The target is a LuxR-family transcriptional regulator from Enterobacterales, or possibly one domain of it.

Target sequence: MYNINPLSKQNLMQHTDKISGIFPELTNTELVTLILHSSGLRPPRMADLLSVSKKTVNAHIENIRVKFQLDNYEEVKQVCDLRITLHKEPERYANLFPELEPSLYQCLTMVCCGLTVEEIANRISNCNIQNVIDQISEIKHIYHVDFLSDLRVFFSIRLKFSQTKKG

Starting minibinder sequence: SVEEAIEKLRRLADANDDDDEDEDVEIMLIIFFSFLDSGGGDPPSARELREIFNESNSPNMRFILRLFVALDIVEDDEEFRELLDR

Predicted complex (target, then binder):
């Protein structure tokens, strides 16, 4: 019987170091779970591949949800998609948000990617947690939304609308 | 083999069979993790990947393509970026 299964637990876990730079807050197990989940696999199949129970898979997704500060697990894939899309060139889409000064756009990308206000403050020079909270509030005011989840949906809609319109 | 997996994926994308969506995802994951394991020795070309995914336009397939680009596995060009941005 061959044992060169690319989707075996051992092989999946061997290569997390190449992906971990995109999601540094995740454990190796959480990272693999995120990739499988975001690829569209269902919990039973993920549990089988990882040699754990479905309950354990759901616990990993819950941990990821908490680390990304999300209200529901459906948003986990949204954050994953946005973080991967923005990883190499976050400013690529700044022109889709002309209402925002560059610092506000920078904040928008980080909050949509599931970073905490503390993590965001640490990434912006001369910025404390209260400044980040104020920037998020200003972005919400500019776009007339109440929740961070609305900003993430809004970001995704602008990406999709611009791509289909080509204009 | 990675090449056999790619060819099977190409045939499934041409068939447009919704019942095979889970199989497509697993084939794509096999390709992705096989490439990571081999260190990119003989990876699928960006052109081959674009041809397969242009016919599919599946969100799951685009996710894996974005991973390939984010990890510098596939050369990034403007045409490929526009495909991924759809």

All structures and binding outcomes described here are computed, and none comes from an experiment.

## Trial 1: Phe33, Asn60, Arg66 and Glu82

The binder receives four mutations: Phe33 to Gln, Asn60 to Asp, Arg66 to Lys and Glu82 to Arg. Phe33, in helix 2, rests against target Leu12, and Asn60, in helix 4, hydrogen-bonds to the backbone of target Ser39. Arg66 grazes target Ile84 and Thr85, while Glu82 has no stable partner.

The variant ranks far lower, so the starting design remains the parent sequence. No reliable binding pose emerges. Replacing a hydrophobic ring with a polar amide at position 33 is a plausible cause, but the four effects cannot be separated.

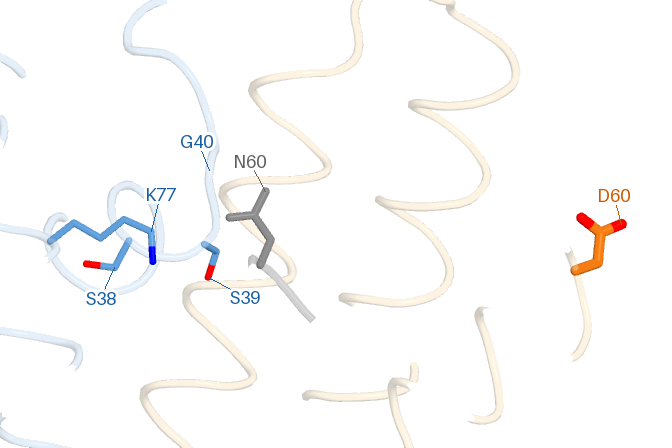
Asn60 to Asp, overlaid on the parent pose near target Ser38, Ser39, Gly40 and Lys77, with the old side chain gray, the new one orange and target residues blue. Dashes in these pictures mark polar contacts in a single prediction; some don't hold up in repeat predictions, and the text doesn't count them.

## Trial 2: Ser38 and Asp85

Binder Ser38, which has no lasting target contact, changes to Lys, and Asp85 changes to Leu. Asp85, in helix 5, hydrogen-bonds to target Tyr93 and lies against Gln163.

The pair is predicted to be tolerated, with no clear gain, and is not kept. Neither new side chain finds a steady partner. Among other shifts, binder Arg66 gains a salt bridge to target Asp81 while Glu78 loses one to target Arg92, so the changes may cancel.

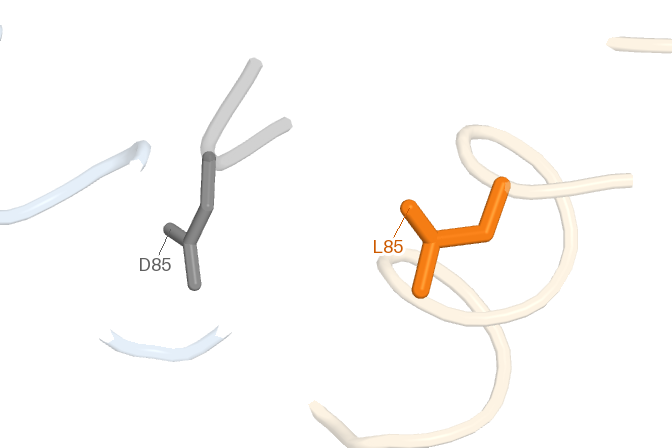
Asp85 to Leu, with the old binder overlaid on the new pose and no target residue near enough to draw.

## Trial 3: Ser34 and Asp37

In binder helix 2, Ser34 changes to Tyr and Asp37 to Gly. Ser34 brushes target Pro6, and Asp37 packs against and hydrogen-bonds to target His15.

The result is a predicted gain, and both mutations enter the parent sequence. Tyr34 still only brushes Pro6, Gly37 makes glancing contact with target His15 and Lys18, and binder Asn60 loses its hydrogen bond to target Ser39. These contacts do not explain the improvement.

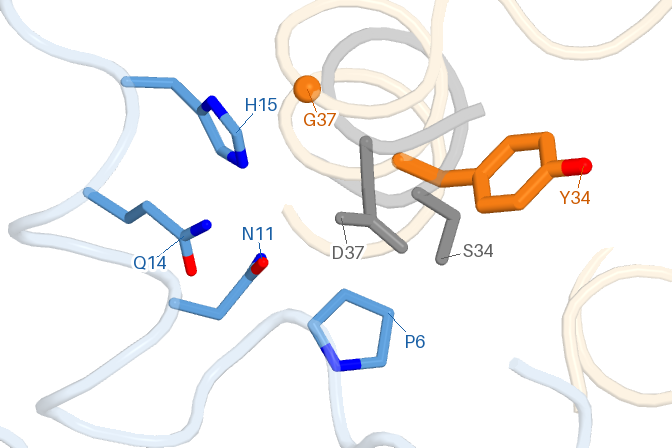
Asp37 to Gly and Ser34 to Tyr, with target Pro6, Asn11, Gln14 and His15.

## Trial 4: Glu26, Gly37 and Leu71

Here the binder's Glu26 changes to Asn, Gly37 to Tyr and Leu71 to Pro. Glu26 forms a salt bridge with target Arg45, Gly37 sits near target His15 and Lys18, and Leu71, in helix 4, packs against target Ile19.

This combination is computed to be highly unfavorable and is dropped. The model cannot place the binder with confidence. Each mutation is suspect: Asn removes a complementary charge, Tyr adds bulk close to the target, and Pro, lacking a backbone NH, can disrupt a helix.

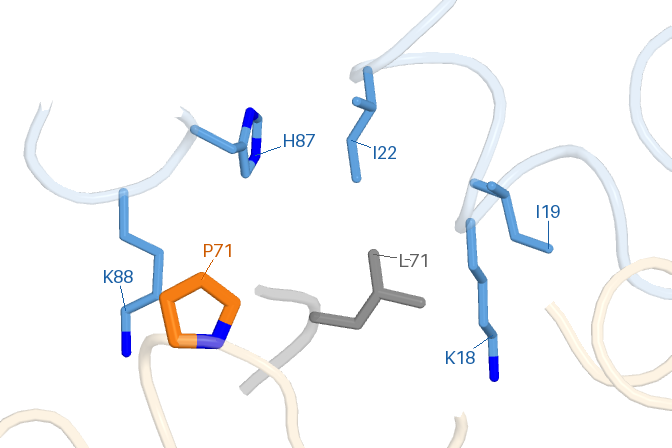
Leu71 to Pro, overlaid on the parent pose beside target Lys18, Ile19, Ile22, His87 and Lys88.

## Trial 5: Glu82 and Arg86

Near the binder's C-terminus, Glu82 changes to Lys and Arg86 to Tyr. The old residues only skim target Arg92 and Gln163, respectively.

The ranking is essentially unchanged, and the parent sequence stays. Tyr86 packs against target Asp81, Ser156 and Leu159, with a backbone hydrogen bond to Gln163, but Lys82 has no regular partner and binder Glu78 loses its salt bridge to target Arg92. New contacts do not guarantee a predicted gain.

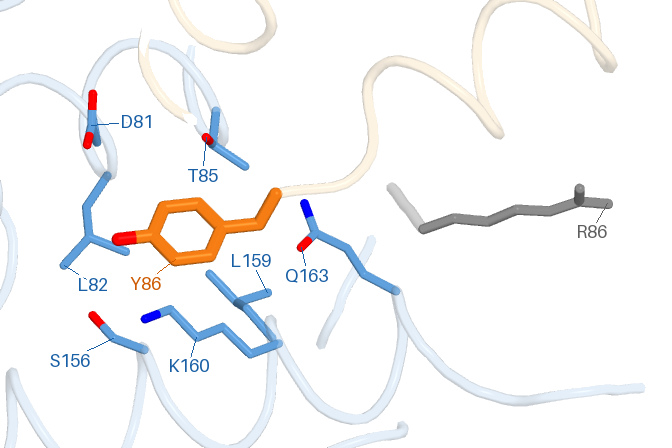
Arg86 to Tyr, with the old binder overlaid on the new pose, among target residues including Asp81, Ser156, Leu159 and Gln163.

## Trial 6: Arg66 and Asp85

Binder Arg66 changes to Lys and Asp85 to Leu. Arg66 lightly touches target Ile84, Thr85 and Gln163. In the current parent, Asp85 forms a salt bridge with target Arg92 and a hydrogen bond with Tyr93.

The modelled interaction gets stronger, and both mutations are carried forward. Lys66 makes a salt bridge to target Asp81 and a hydrogen bond to Thr85, while Leu85 leans on the Tyr93 ring. Binder Asp76 pairs with target Arg92 as Glu78 lets go. Since Leu85 brought no gain in trial 2, a well-fitting Lys66 may matter more, though neither mutation is tested alone.

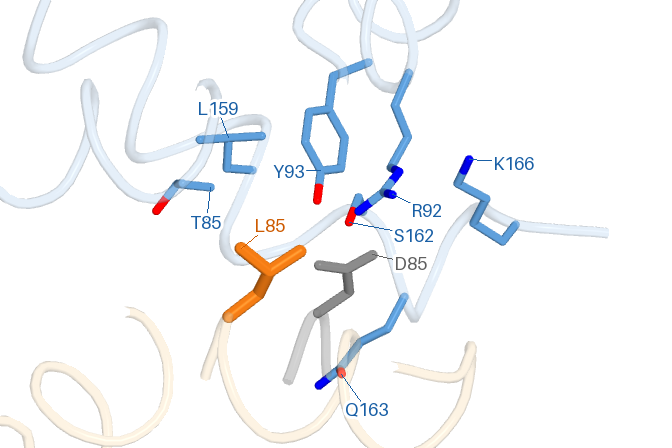
Asp85 to Leu, with target residues including Thr85, Arg92, Tyr93 and Gln163.

## Trial 7: Glu82

The only mutation is Glu82 to Arg in binder helix 5, where the glutamate just reaches target Gln163.

The change is computed to be neutral and is not adopted. Arg82 packs against Gln163, which apparently adds little. Reversing the charge here has no evident cost, making it an unlikely culprit in trial 1.

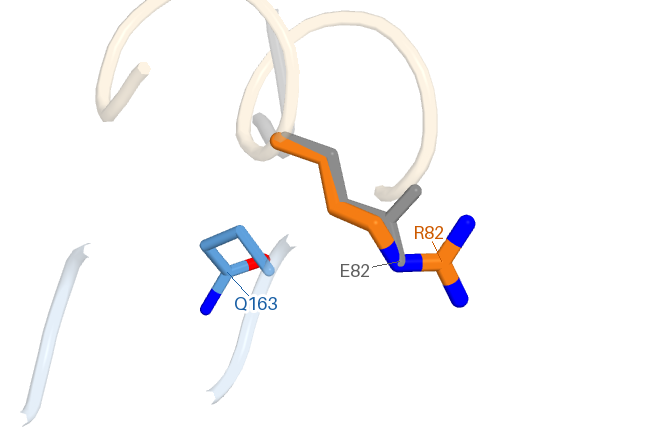
Glu82 to Arg, beside target Gln163.

## Trial 8: Ile64 and Ala70

In binder helix 4, Ile64 and Ala70 each change to His. Ile64 packs against target Ser39, and Ala70 is loosely surrounded by target Ile22, Ile84, His87 and Lys88.

A large predicted loss follows, and the variant is discarded. His64 hydrogen-bonds to Ser39, and His70 contacts Ile84 and makes a backbone hydrogen bond with Lys88, but binder Leu36 loses its packing against target Ile19. The polar rings may fit poorly where aliphatic side chains sat, at a cost their hydrogen bonds cannot repay.

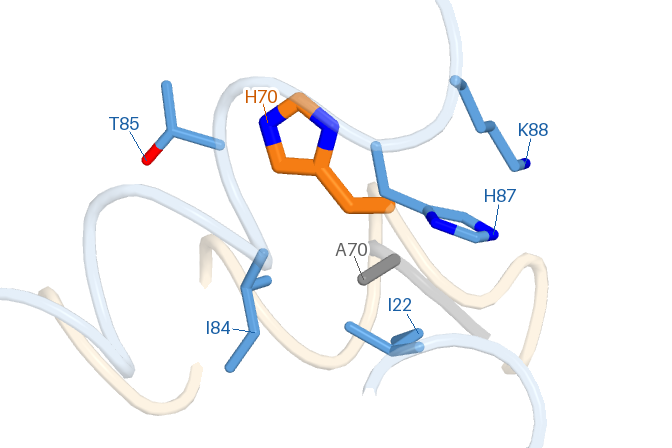
Ala70 to His, with target Ile22, Ile84, Thr85, His87 and Lys88.

## Trial 9: Phe33, Tyr34 and Asp76

The binder mutations are Phe33 to Ser, Tyr34 to Trp and Asp76 to Gln. Phe33 lies against target Pro6 and Leu12, Tyr34 against Pro6, and the loop residue Asp76 forms a salt bridge with target Arg92.

Together they are predicted to be severely damaging, so the parent sequence stands. The binder adopts another pose, in which Ser33 merely grazes target Leu7, Trp34 has no stable contact and Gln76 hardly reaches Arg92. As in trial 1, a steep drop accompanies a polar replacement for Phe33, suggesting that its hydrophobic bulk matters, although other mutations are present both times.

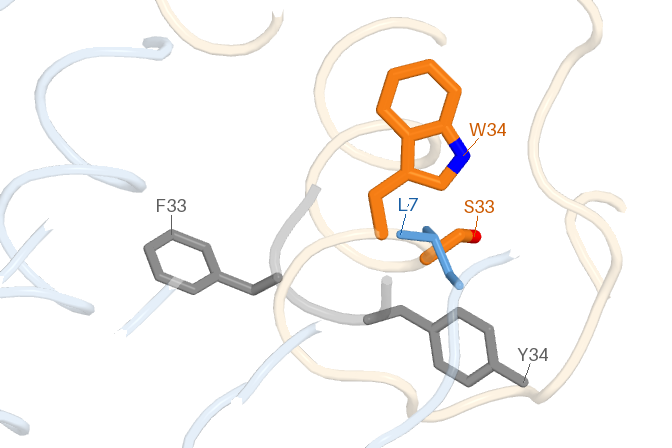
Phe33 to Ser and Tyr34 to Trp, with the old binder overlaid on the new pose, near target Leu7.

## Trial 10: Val25

Binder Val25, which contacts target Ser39 from helix 2, changes to Ile.

This variant ranks higher and becomes the parent sequence. Ile25 keeps the Ser39 contact and also reaches target Gly40 and Leu41. The credit belongs to this one mutation, whose extra carbon probably fills spare room against the target loop while keeping the side chain hydrophobic.

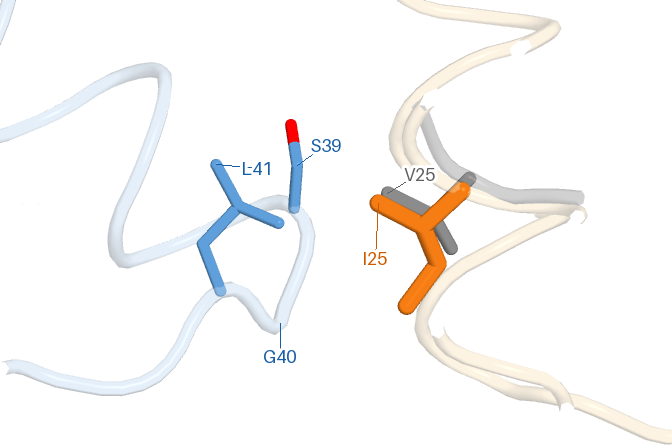
Val25 to Ile, with target Ser39, Gly40 and Leu41.

## Trial 11: Glu26, Leu29, Tyr34 and Leu36

Along binder helix 2, Glu26 changes to Leu, Leu29 to Tyr, Tyr34 to Val and Leu36 to Trp. On the target, Glu26 pairs with Arg45, Leu29 contacts Ser39 and Leu41, Tyr34 contacts Tyr2 and Pro6, and Leu36 lies against His15, Lys18 and Ile19.

The modelled interaction gets much weaker, and none of these is retained. In an altered pose, Leu26 and Tyr29 lack steady partners, Val34 meets target His15, and Trp36 meets target Leu12 and Val32. The large rings may not fit the leucine sites, and the Arg45 salt bridge is gone, but no single cause is isolated.

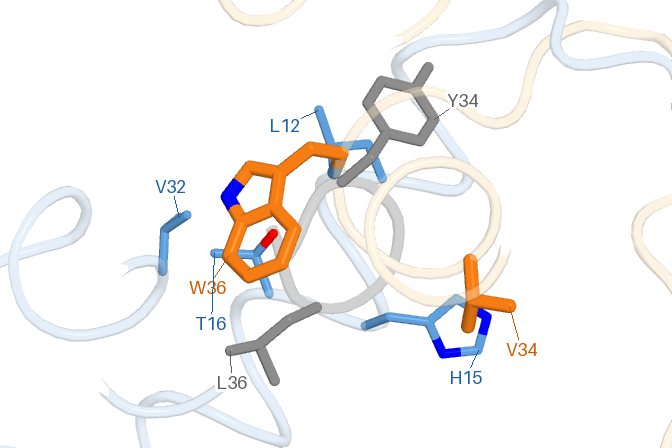
Leu36 to Trp and Tyr34 to Val, with the old binder overlaid on the new pose, near target Leu12, His15, Thr16 and Val32.

## Trial 12: Ala5, Asp22, Ile30 and Phe80

Binder Ala5 changes to Lys, Asp22 to Glu, Ile30 to Ala and Phe80 to Leu. In helix 2, Asp22 forms a salt bridge with target Arg42, and Ile30 covers target Pro6 and Leu7. Ala5 and Phe80 have no consistent target contact.

The set is predicted to be advantageous, and all four join the parent sequence. Glu22 packs against target Leu41 and Arg45 and hydrogen-bonds to the Arg42 backbone. Ala30 still contacts Pro6 and Leu7, though binder Phe33 leaves Pro6, and Lys5 and Leu80 remain unengaged. Glutamate's longer reach into this basic patch is a reasonable, unproven explanation.

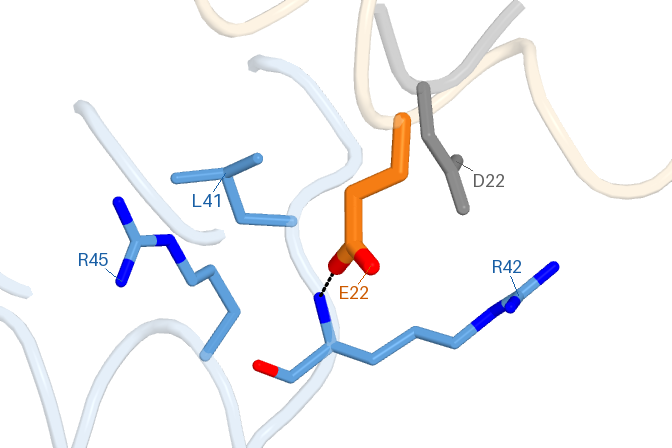
Asp22 to Glu, with target Leu41, Arg42 and Arg45.

## Trial 13: Asp72

Asp72, in the binder loop after helix 4, changes to Gly. The aspartate forms a salt bridge with target Lys88.

The mutation is computed to be unfavorable, and Asp72 stays. Gly72 scarcely contacts Lys88, and although helix 2 gains some packing, binder Phe63 slips off target Asp81 and Lys66 loses its hydrogen bond to target Thr85. The salt bridge probably helps seat helix 4, and glycine may also loosen the loop.

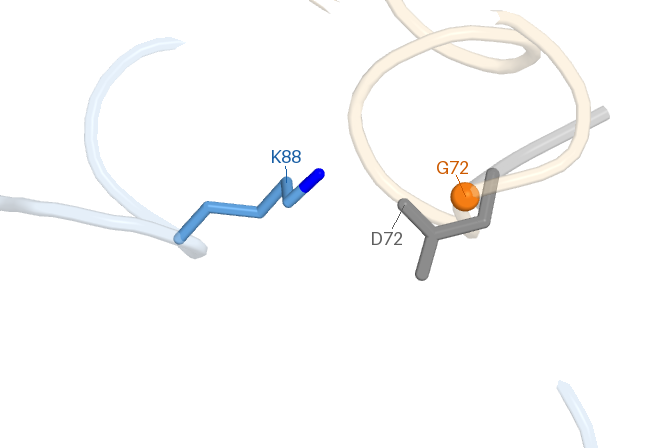
Asp72 to Gly, beside target Lys88.

## Trial 14: Pro44, Met61 and Glu82

In the binder, Pro44 changes to Glu, Met61 to Val and Glu82 to Arg. Loop residue Pro44 and helix 4 residue Met61 have no steady hold on the target, and Glu82 brushes target Gln163.

This variant ranks lower and is set aside. No new side chain engages the target, and binder Phe63 and Lys66 stop packing against target Asp81. Because Arg82 alone was neutral, the other mutations are likelier causes, perhaps through the binder's fold. Valine, for instance, suits a helix less well than methionine.

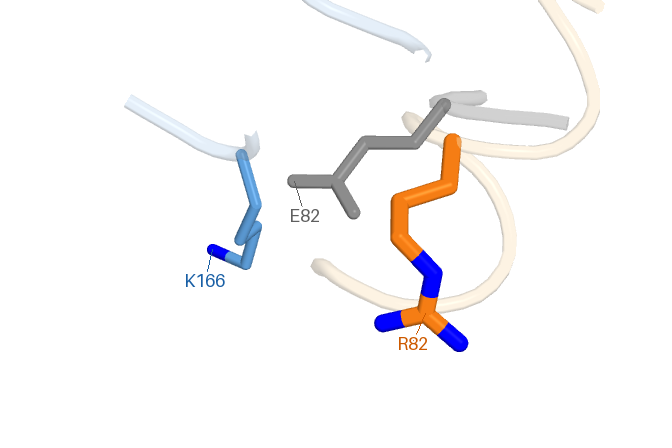
Glu82 to Arg, near target Lys166.

## Trial 15: Glu3, Gly40 and Glu82

Binder Glu3 changes to Asn, Gly40 to Lys and Glu82 to Arg. Glu3, in helix 1, and Gly40, in a loop, lack regular target contacts, while Glu82 again just reaches target Gln163.

The outcome is a predicted gain, and all three are kept. Arg82 packs against target Gln163 and Lys166, while Asn3 and Lys40 have no steady partners. Arg82 brought no benefit by itself in trial 7, so the contacts leave this gain largely unexplained.

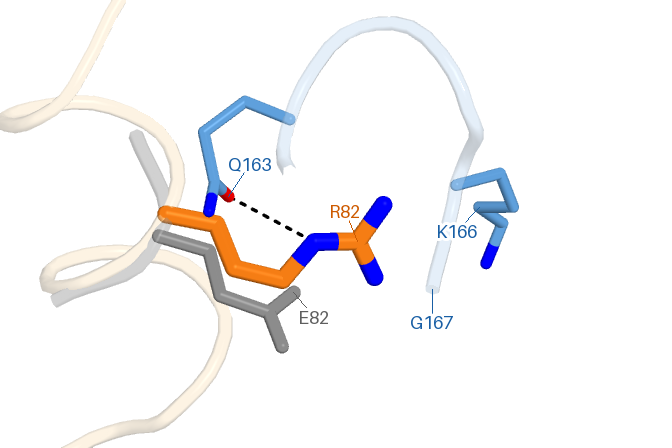
Glu82 to Arg, with target Gln163, Lys166 and Gly167.

## What the predictions favor

The design from trial 15 is the best overall, ranking far higher than the start, with a confidently predicted interface.

Final minibinder sequence: SVNEKIEKLRRLADANDDDDEEEDIEIMLAIFFYFLGSGKGDPPSARELREIFNESNSPNMRFILKLFVALDIVEDDEELRRLLLR

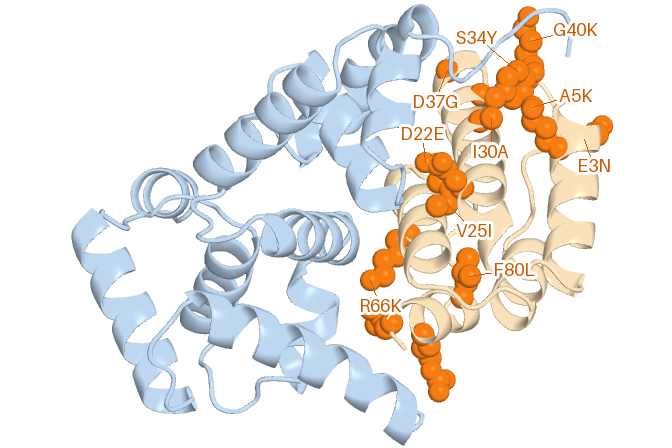
The final complex, with the target pale blue, the binder pale orange and side chains that differ from the start as orange spheres.

The predictions favor a hydrophobic face built from binder helices 2 and 4. Ile25 and Leu29 cover target Ser39 and Leu41, Phe33 meets target Leu12 and Ile35, and Leu36 and Leu71 meet target Ile19. Phe63 and Leu67, never varied, lie against target Ile84. Beside target Pro6, a small Ala30 suffices and Tyr34 supplies a ring, while Gly37 leaves room near target Lys18 and Leu85 rests on target Tyr93.

Around this face, the model favors complementary charges: Glu22 and Glu26 for target Arg42 and Arg45, Asp72 for target Lys88, Asp76 for target Arg92, and Lys66 for target Asp81. Only Ile25 and Asp72 are shown to matter by single mutations.

The predictions argue against removing the Asp72 side chain. Less certainly, since these mutations came in groups, they advise avoiding polar residues at binder position 33, an uncharged residue at 26, bulky rings at 29, 36 or 37, histidines at 64 and 70, and proline at 71.